# A nanobody against a Flavobacterium DUF4907 protein

The starting design is a nanobody (VHH) that sits with all three of its binding loops against the target, a DUF4907 domain-containing protein from Flavobacterium. Every structure and binding effect described here is computed, and none is measured.

Target sequence: MIINTKLKFFWAKIQKNLLFLLLVSQFVACTKNETFKTESFKTKSGWGYSIAYKSKIIIKQSIIPVISDSKSFSTEDDALKVAHLVVEKLNERISPTVTKNDLILLKIKL

Starting nanobody: AVQLQASGGGFVQPGGSLRLSCAASGFTFIYFPEGWFRQAPGKEREFVSSISWDGDTTNYADSVKGRFTISRDNSKNTVYLQMNSLRAEDTATYYCAKGIDFDDIRYVFYWGQGTQVTVSS

Predicted complex (target, then binder):
């Protein structure tokens, strides 16, 4: 009885580790692109984002682009929405310039 | 929109020096690497030099190493190329550029109009 219980726990642990390995393998397959790493950071007035490529920061954006005010994104989520759009443009090898229309379509709080 | 204005080209004798400038303007100043390419008539555009956004990392084509120096002044949004010991083969239109990876021209997103450098006796 005790041996059977330990065997069931052992098999459950193996199944959990196998599921984790399967999940990790999905993420590893997605990293083959020379990847852009996005990070958020806190500013005095809100949030900004940075993008790294080949382990070097290539973009650091502490304020909302395009608007006349020098203010940061109001939320971390808004900063990262814009960062992900920029990464999408970079992956498509198009200009990563952010427009007013981009901010409107992403529903960025201005 | 980002605009790049290259200047400082001209005519110079072999062994001479020129200093090119690239001034950037626009609302969406993001900290990009900047660099220089050149194109002689009938030839493909080739990499000359690049500098990281903070100035800490510089790269040069083998043909210009030791003669050319790239630098930047972020307070003026300007990148410089000091060209010394100029040779006839340096004759080209020089283009400043902004991008993220100057080994892959598809990652060079912004180009200046260019400035002519002519090295002739």
């Amino acid at each position: 009885m005790i041996i059977n219980t330990k065997l069931k726990f052992f098999w459950a642990k193996i199944q959990k580790n196998l599921l984790f390995l399967l999940l990790v393998s999905q993420f590893v397959a997605c990293t083959k692109n020379e990847t852009f790493k996005t990070e958020s950071f806190k500013t005095k007035s809100g949030w900004g984002y940075s993008i790294a490529y080949k382990s070097k920061i290539i973009i650091k954006q502490s304020i909302i682009p395009v608007i006349s005010d020098s203010k940061s994104f109001s939320t971390e989520d808004d900063a990262l929405k814009v960062a992900h759009l920029v990464v999408e443009k970079l992956n498509e090898r198009i200009s990563p310039t952010v427009t007013k229309n981009d901010l409107i379509l992403l529903k960025i709080k201005l | 929109a980002v605009q790049l204005q290259a200047s400082g080209g001209g005519f110079v004798q072999p062994g001479g020096s020129l200093r090119l400038s690239c001034a950037a303007s626009g609302f969406t100043f993001i900290y990009f690497p900047e660099g220089w390419f050149r194109q002689a008539p009938g030839k493909e555009r080739e990499f000359v030099s690049s500098i990281s956004w903070d100035g800490d990392t510089t790269n040069y084509a083998d043909s210009v190493k030791g003669r050319f120096t790239i630098s930047r002044d972020n307070s003026k949004n300007t990148v410089y190329l000091q060209m010394n010991s100029l040779r006839a083969e340096d004759t080209a239109t020089y283009y400043c550029a902004k991008g993220i990876d100057f080994d892959d021209i598809r990652y060079v997103f912004y180009w200046g109009q260019g400035t002519q450098v002519t090295v002739s006796s």

Residues are numbered sequentially along each chain, without an antibody numbering scheme. The binder's CDR1 and CDR2 loops lie along a target strand, from Lys56 to Ile59. In CDR3, Ile100 rests on a hydrophobic patch of target Phe36, Ile58 and Leu90, while Asp101 pairs with target Lys54. Binder Phe109 and Tyr110 meet the target loop running from Arg93 to Thr97. Each variant makes its changes to the running best, which at first is this design.

## The target strand and the Ser95 loop

What happens with Tyr31Phe in CDR1 and Tyr110Asp in CDR3? Predicted binding is essentially unchanged, and the starting design stays. Tyr31 only grazes the target strand, and Phe31 likewise just brushes Ile58. Asp110 keeps the hydrogen bond to target Ser95 but loses the one to Thr97, which suggests that the latter is dispensable in this setting.

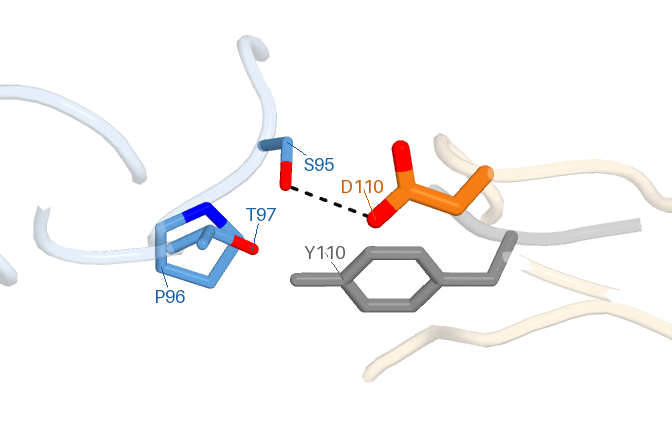
Tyr110Asp, with the old side chain in gray, the new one in orange, and target Ser95, Pro96 and Thr97 in blue. Only one of the repeated predictions is pictured each time, with dashes for its possible hydrogen bonds; the description keeps to bonds found in a majority of the models.

How about Tyr31Val with Phe109Ile? Predicted affinity is higher, and this variant becomes the running best. Val31 settles against target Ile57 and Ile58 and makes a backbone hydrogen bond with Ile58, while binder Phe29 gains another with target Lys60. Ile109 keeps target Ile94 and Ser95 but gives up Leu90 and Pro96. The gain plausibly comes from CDR1 pairing with the strand, backbone to backbone, though neither change can be credited alone.

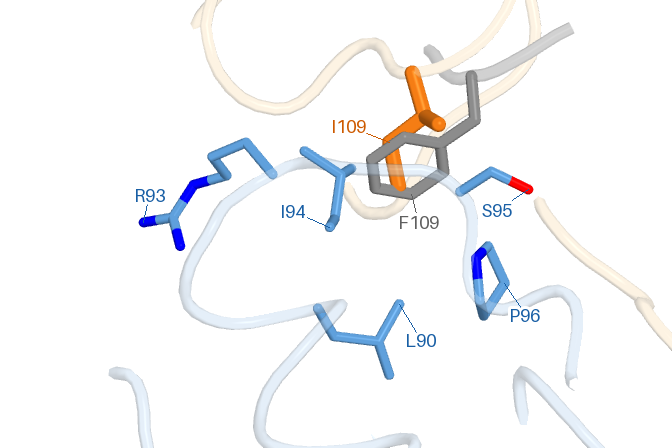
Phe109Ile beside target Leu90 and Arg93 through Pro96.

## Around target Lys56 and Leu90

What do Thr57Trp in CDR2 and Arg106Tyr in CDR3 do? Predicted affinity decreases sharply, so neither is kept. Thr57 hydrogen-bonds to target Lys56, whereas Arg106 hardly reaches target Arg93. The model cannot place the variant reliably, so its contacts are unknown. A bulky indole may fit poorly where a small hydroxyl serves the lysine.

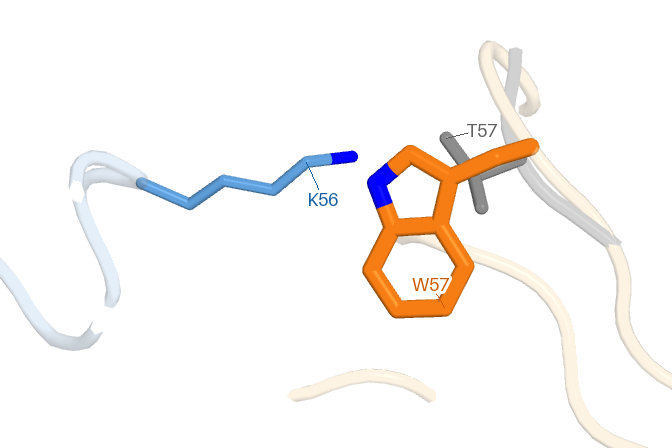
Thr57Trp near target Lys56, with the variant laid onto the earlier design's pose.

And if the changes are Ile100Val and Ile109Ser? By the model, this variant is far less likely to bind. In the running best, Ile100 nestles against target Phe36, Tyr53 and Leu90, and Ile109 against target Ile94 and Ser95. No dependable pose emerges, but both changes remove nonpolar surface, which could leave those patches poorly covered.

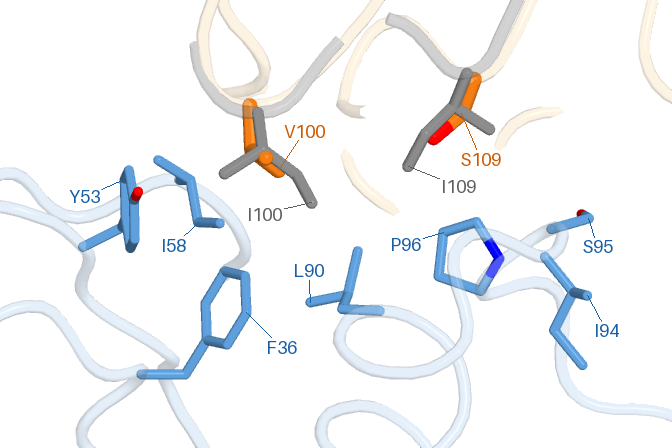
Ile100Val and Ile109Ser among target Phe36, Tyr53, Leu90, Ile94 and Ser95.

Where does Phe32Ile with Ile100Leu lead? Predicted binding is greatly reduced, and the docking becomes uncertain. Phe32 lies on target Ile58, Leu90 and Pro96, sharing Leu90 with binder Ile100. Since both replacements are still hydrophobic, this surface seems to be sensitive to side-chain shape.

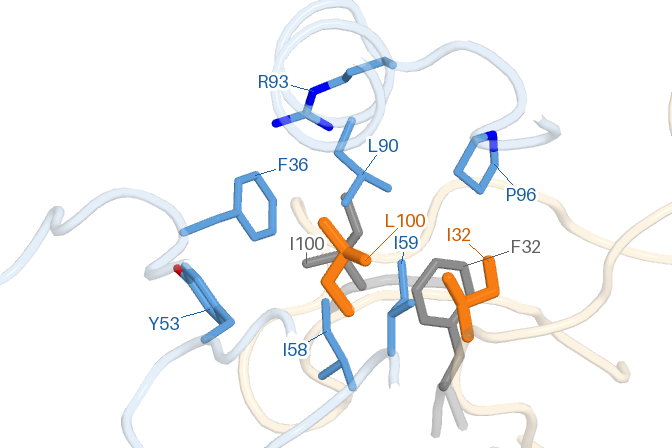
Phe32Ile and Ile100Leu with target Phe36, Tyr53, Ile58, Leu90 and Pro96.

What should we expect of Phe32Tyr with Asp101Ser? Predicted affinity is much lower, with no trustworthy pose to inspect. Tyrosine would bring a hydroxyl into the nonpolar surroundings of binder Phe32, and serine cannot reproduce Asp101's salt bridge to target Lys54. Either could account for the loss.

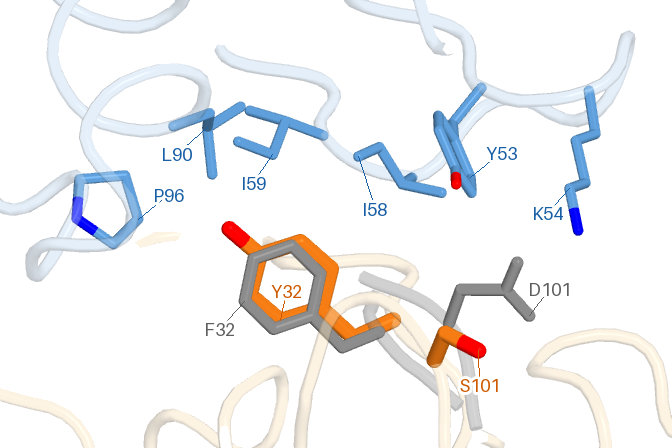
Phe32Tyr and Asp101Ser near target Tyr53, Lys54, Ile58, Leu90 and Pro96.

## Target Lys60 and Ile94

How does the binder respond to Val31Tyr and Ile109Trp? Predicted affinity decreases. Trp109 covers more than isoleucine does, spanning target Leu90 and Arg93 through Pro96 and hydrogen-bonding to the Arg93 backbone. But the pose shifts, Tyr31 only skims the strand, and CDR1 loses its backbone bonds to target Ile58 and Lys60. Extra contact at the loop apparently does not repay what is lost at the strand.

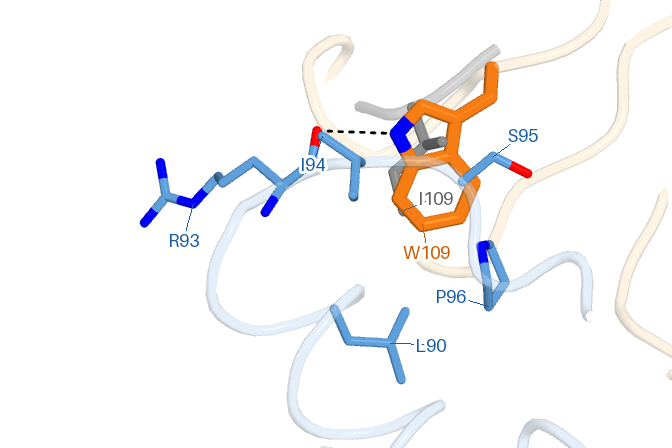
Ile109Trp against target Leu90 and Arg93 through Pro96.

What comes of Phe29Tyr and Val31Phe, both in CDR1? Predicted affinity increases greatly, making this the running best. The backbone bonds to the strand persist. Tyr29 lies against target Lys60, Gln61 and Ile63, just as Phe29 does, while Phe31 keeps target Ile58 and trades Ile57 for Lys60. Its ring may cover the lysine's hydrocarbon stem, although such similar contacts do not fully explain so large a gain. The same Phe31 barely engages in the earlier variant with Phe109 and Asp110, so its role seems to depend on the rest of the binder.

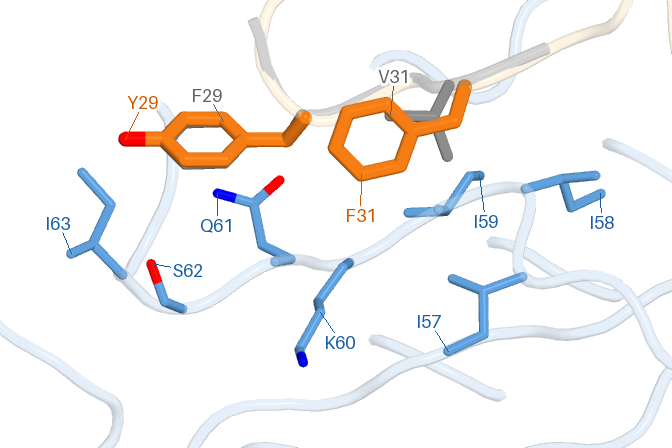
Phe29Tyr and Val31Phe along target Ile57 through Ile63.

## The Arg93 loop and its surroundings

What is the effect of Ser52Trp in CDR2 with Ile109Glu? The variant is much less likely to bind, by the model, and is set aside. Ser52 has only a glancing contact with target Lys56, and Ile109 now rests on target Arg93 and Ile94. Glutamate could in principle pair with that arginine, but no convincing complex forms. A charge beside target Ile94 may be costly, as may added bulk in CDR2.

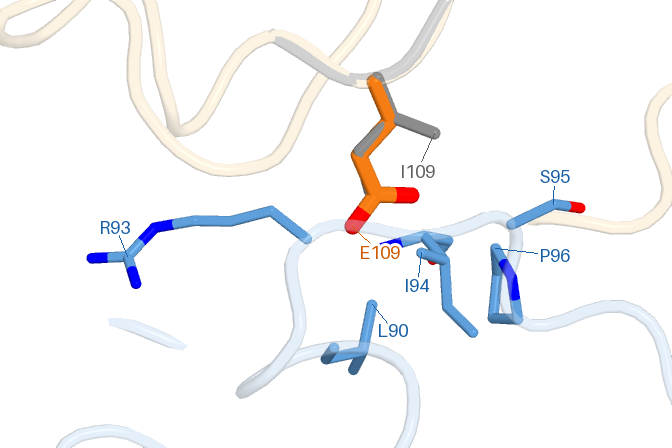
Ile109Glu near target Arg93 and Ile94, with the variant superimposed on the earlier design's pose.

How do Ile100Thr and Tyr107Phe fare? Predicted binding is strongly reduced, and the binder's position is unresolved. Threonine would put a polar group where Ile100 meets target Phe36, Tyr53 and Leu90. Tyr107 leans on target Tyr53 and Arg93 and hydrogen-bonds to the arginine, a bond that phenylalanine, lacking the hydroxyl, would probably lose.

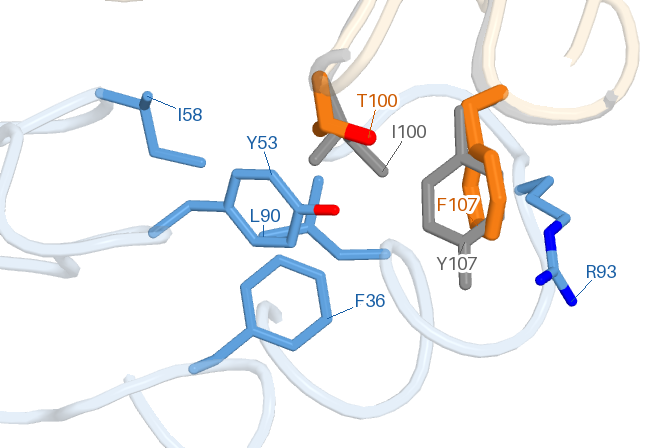
Ile100Thr and Tyr107Phe, overlaid on the earlier design's pose, with target Phe36, Tyr53, Leu90 and Arg93.

What about Ile109Leu with Tyr110Asp? Predicted affinity is far lower, and the model finds no settled arrangement. Leucine moves the branch point of the side chain facing target Arg93 and Ile94, and aspartate removes the ring lying on target Ser95. Tyr110Asp appears earlier in a neutral pair, so either leucine is responsible or the tyrosine matters more in this design.

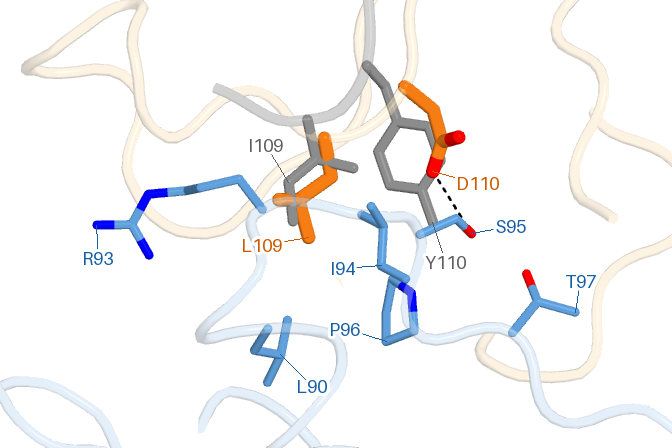
Ile109Leu and Tyr110Asp beside target Leu90 and Arg93 through Thr97.

What follows from Tyr29Phe with Ile109Trp? There is a large decrease in predicted affinity. The first change removes a hydroxyl near target Lys60 and Gln61, and the second adds bulk at target Arg93 and Ile94. The new contacts cannot be read with confidence. Because Phe29 pairs well with the strand in the previous running best, suspicion leans toward tryptophan, though the hydroxyl may also count.

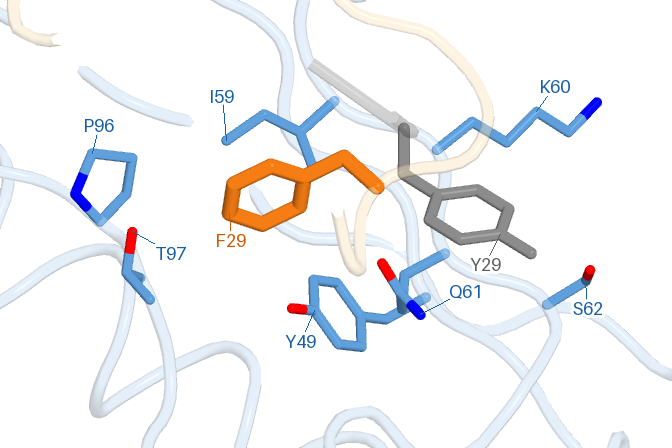
Tyr29Phe with target Ile59, Lys60, Gln61 and Ser62.

And Ile109Trp alongside Phe31Asp? Predicted affinity is again much lower. Trp109 spreads over the target loop and bonds to the Arg93 backbone, and the pose shifts. Asp31 loses phenylalanine's hold on target Ile58 and Lys60, and binder Tyr29 loses its backbone bond to Lys60. This echoes the variant with Tyr31 and Trp109, suggesting that a large residue at 109 competes with strand pairing, although position 31 changes in both cases too.

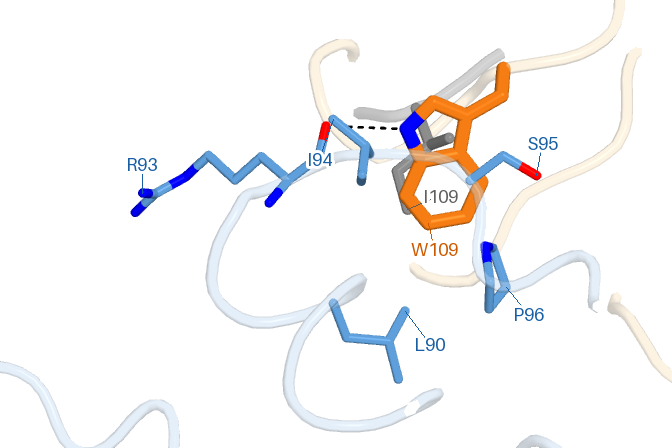
Ile109Trp with target Leu90, Arg93, Ile94, Ser95 and Pro96.

What do we get from Thr57Ser and Tyr107Glu? Predicted binding is reduced. Glu107 forms a salt bridge with target Arg93 but lacks tyrosine's contact with target Tyr53, and binder Asp101 loses its hydrogen bond to that same residue. Ser57 does not maintain threonine's bond to target Lys56. The new charge pair seems too little to offset these losses.

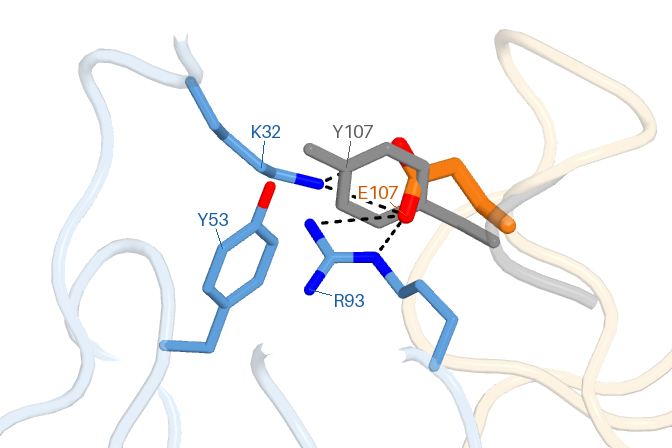
Tyr107Glu near target Lys32, Tyr53 and Arg93.

## The CDR1 side chains

What happens when Tyr29Asn joins Phe31Glu? Predicted affinity decreases steeply. The backbone bonds to target Ile58 and Lys60 survive, and Asn29 even adds a hydrogen bond to target Gln61. What disappears is the rings' packing against target Lys60 and Ile63. Backbone pairing thus appears insufficient without side chains that cover the strand, and Glu31 makes no salt bridge with the nearby lysine.

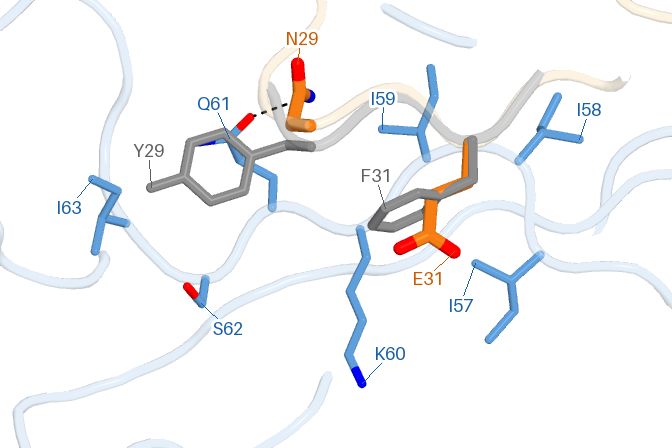
Tyr29Asn and Phe31Glu along target Ile57 through Ile63.

How does Phe31Arg with Asp101Ile compare? By the model, it is far less likely to bind, and no clear pose is found. Arginine would bring positive charge to where Phe31 covers target Ile58 and Lys60. Isoleucine cannot supply Asp101's salt bridge to target Lys54 or its hydrogen bond to target Tyr53. Both changes plausibly clash with the needs of this lysine-rich face.

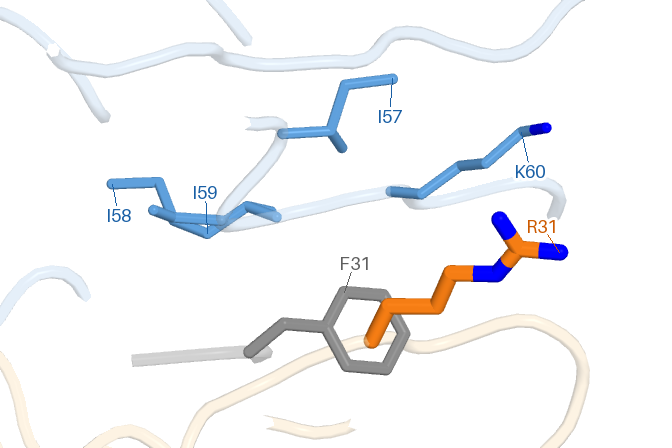
Phe31Arg beside target Ile57, Ile58, Ile59 and Lys60.

## The whole interface

The best design overall carries Phe29Tyr, Tyr31Phe and Phe109Ile relative to the start. Its predicted affinity is much higher than the starting design's, and its modelled interface is moderately confident.

Final nanobody: AVQLQASGGGFVQPGGSLRLSCAASGFTYIFFPEGWFRQAPGKEREFVSSISWDGDTTNYADSVKGRFTISRDNSKNTVYLQMNSLRAEDTATYYCAKGIDFDDIRYVIYWGQGTQVTVSS

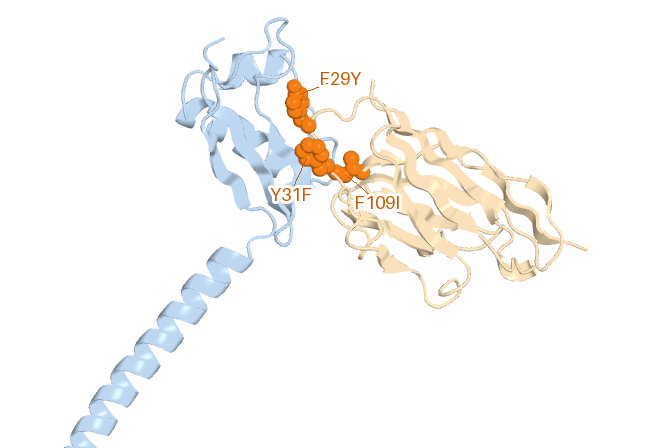
The final complex, with the target in pale blue, the binder in pale orange, and the side chains that differ from the start as orange spheres.

So what does this target want from a binder? Since the changes come in pairs, preferences at single positions are inferences. The predictions favor a CDR1 whose backbone pairs with target Ile58 and Lys60, with aromatic Tyr29 and Phe31 covering the strand. They favor keeping the hydrophobic shapes of binder Phe32 and Ile100 around target Leu90, and a medium-sized hydrophobic residue, Ile109, against target Ile94.

Around that core, they favor polar partners. Binder Asp101 and Asp103 pair with target Lys54, while binder Thr57, Tyr107 and Tyr110 hydrogen-bond to target Lys56, Arg93 and Ser95, respectively. The predictions argue against charged or small polar residues in place of the CDR1 rings, against even conservative replacements of binder Ile100, and against removing the charge of Asp101. At binder position 109, variants with tryptophan, serine, glutamate or even leucine all have lower predicted affinity, and extra contact there appears not to be worth losing the hold on the strand.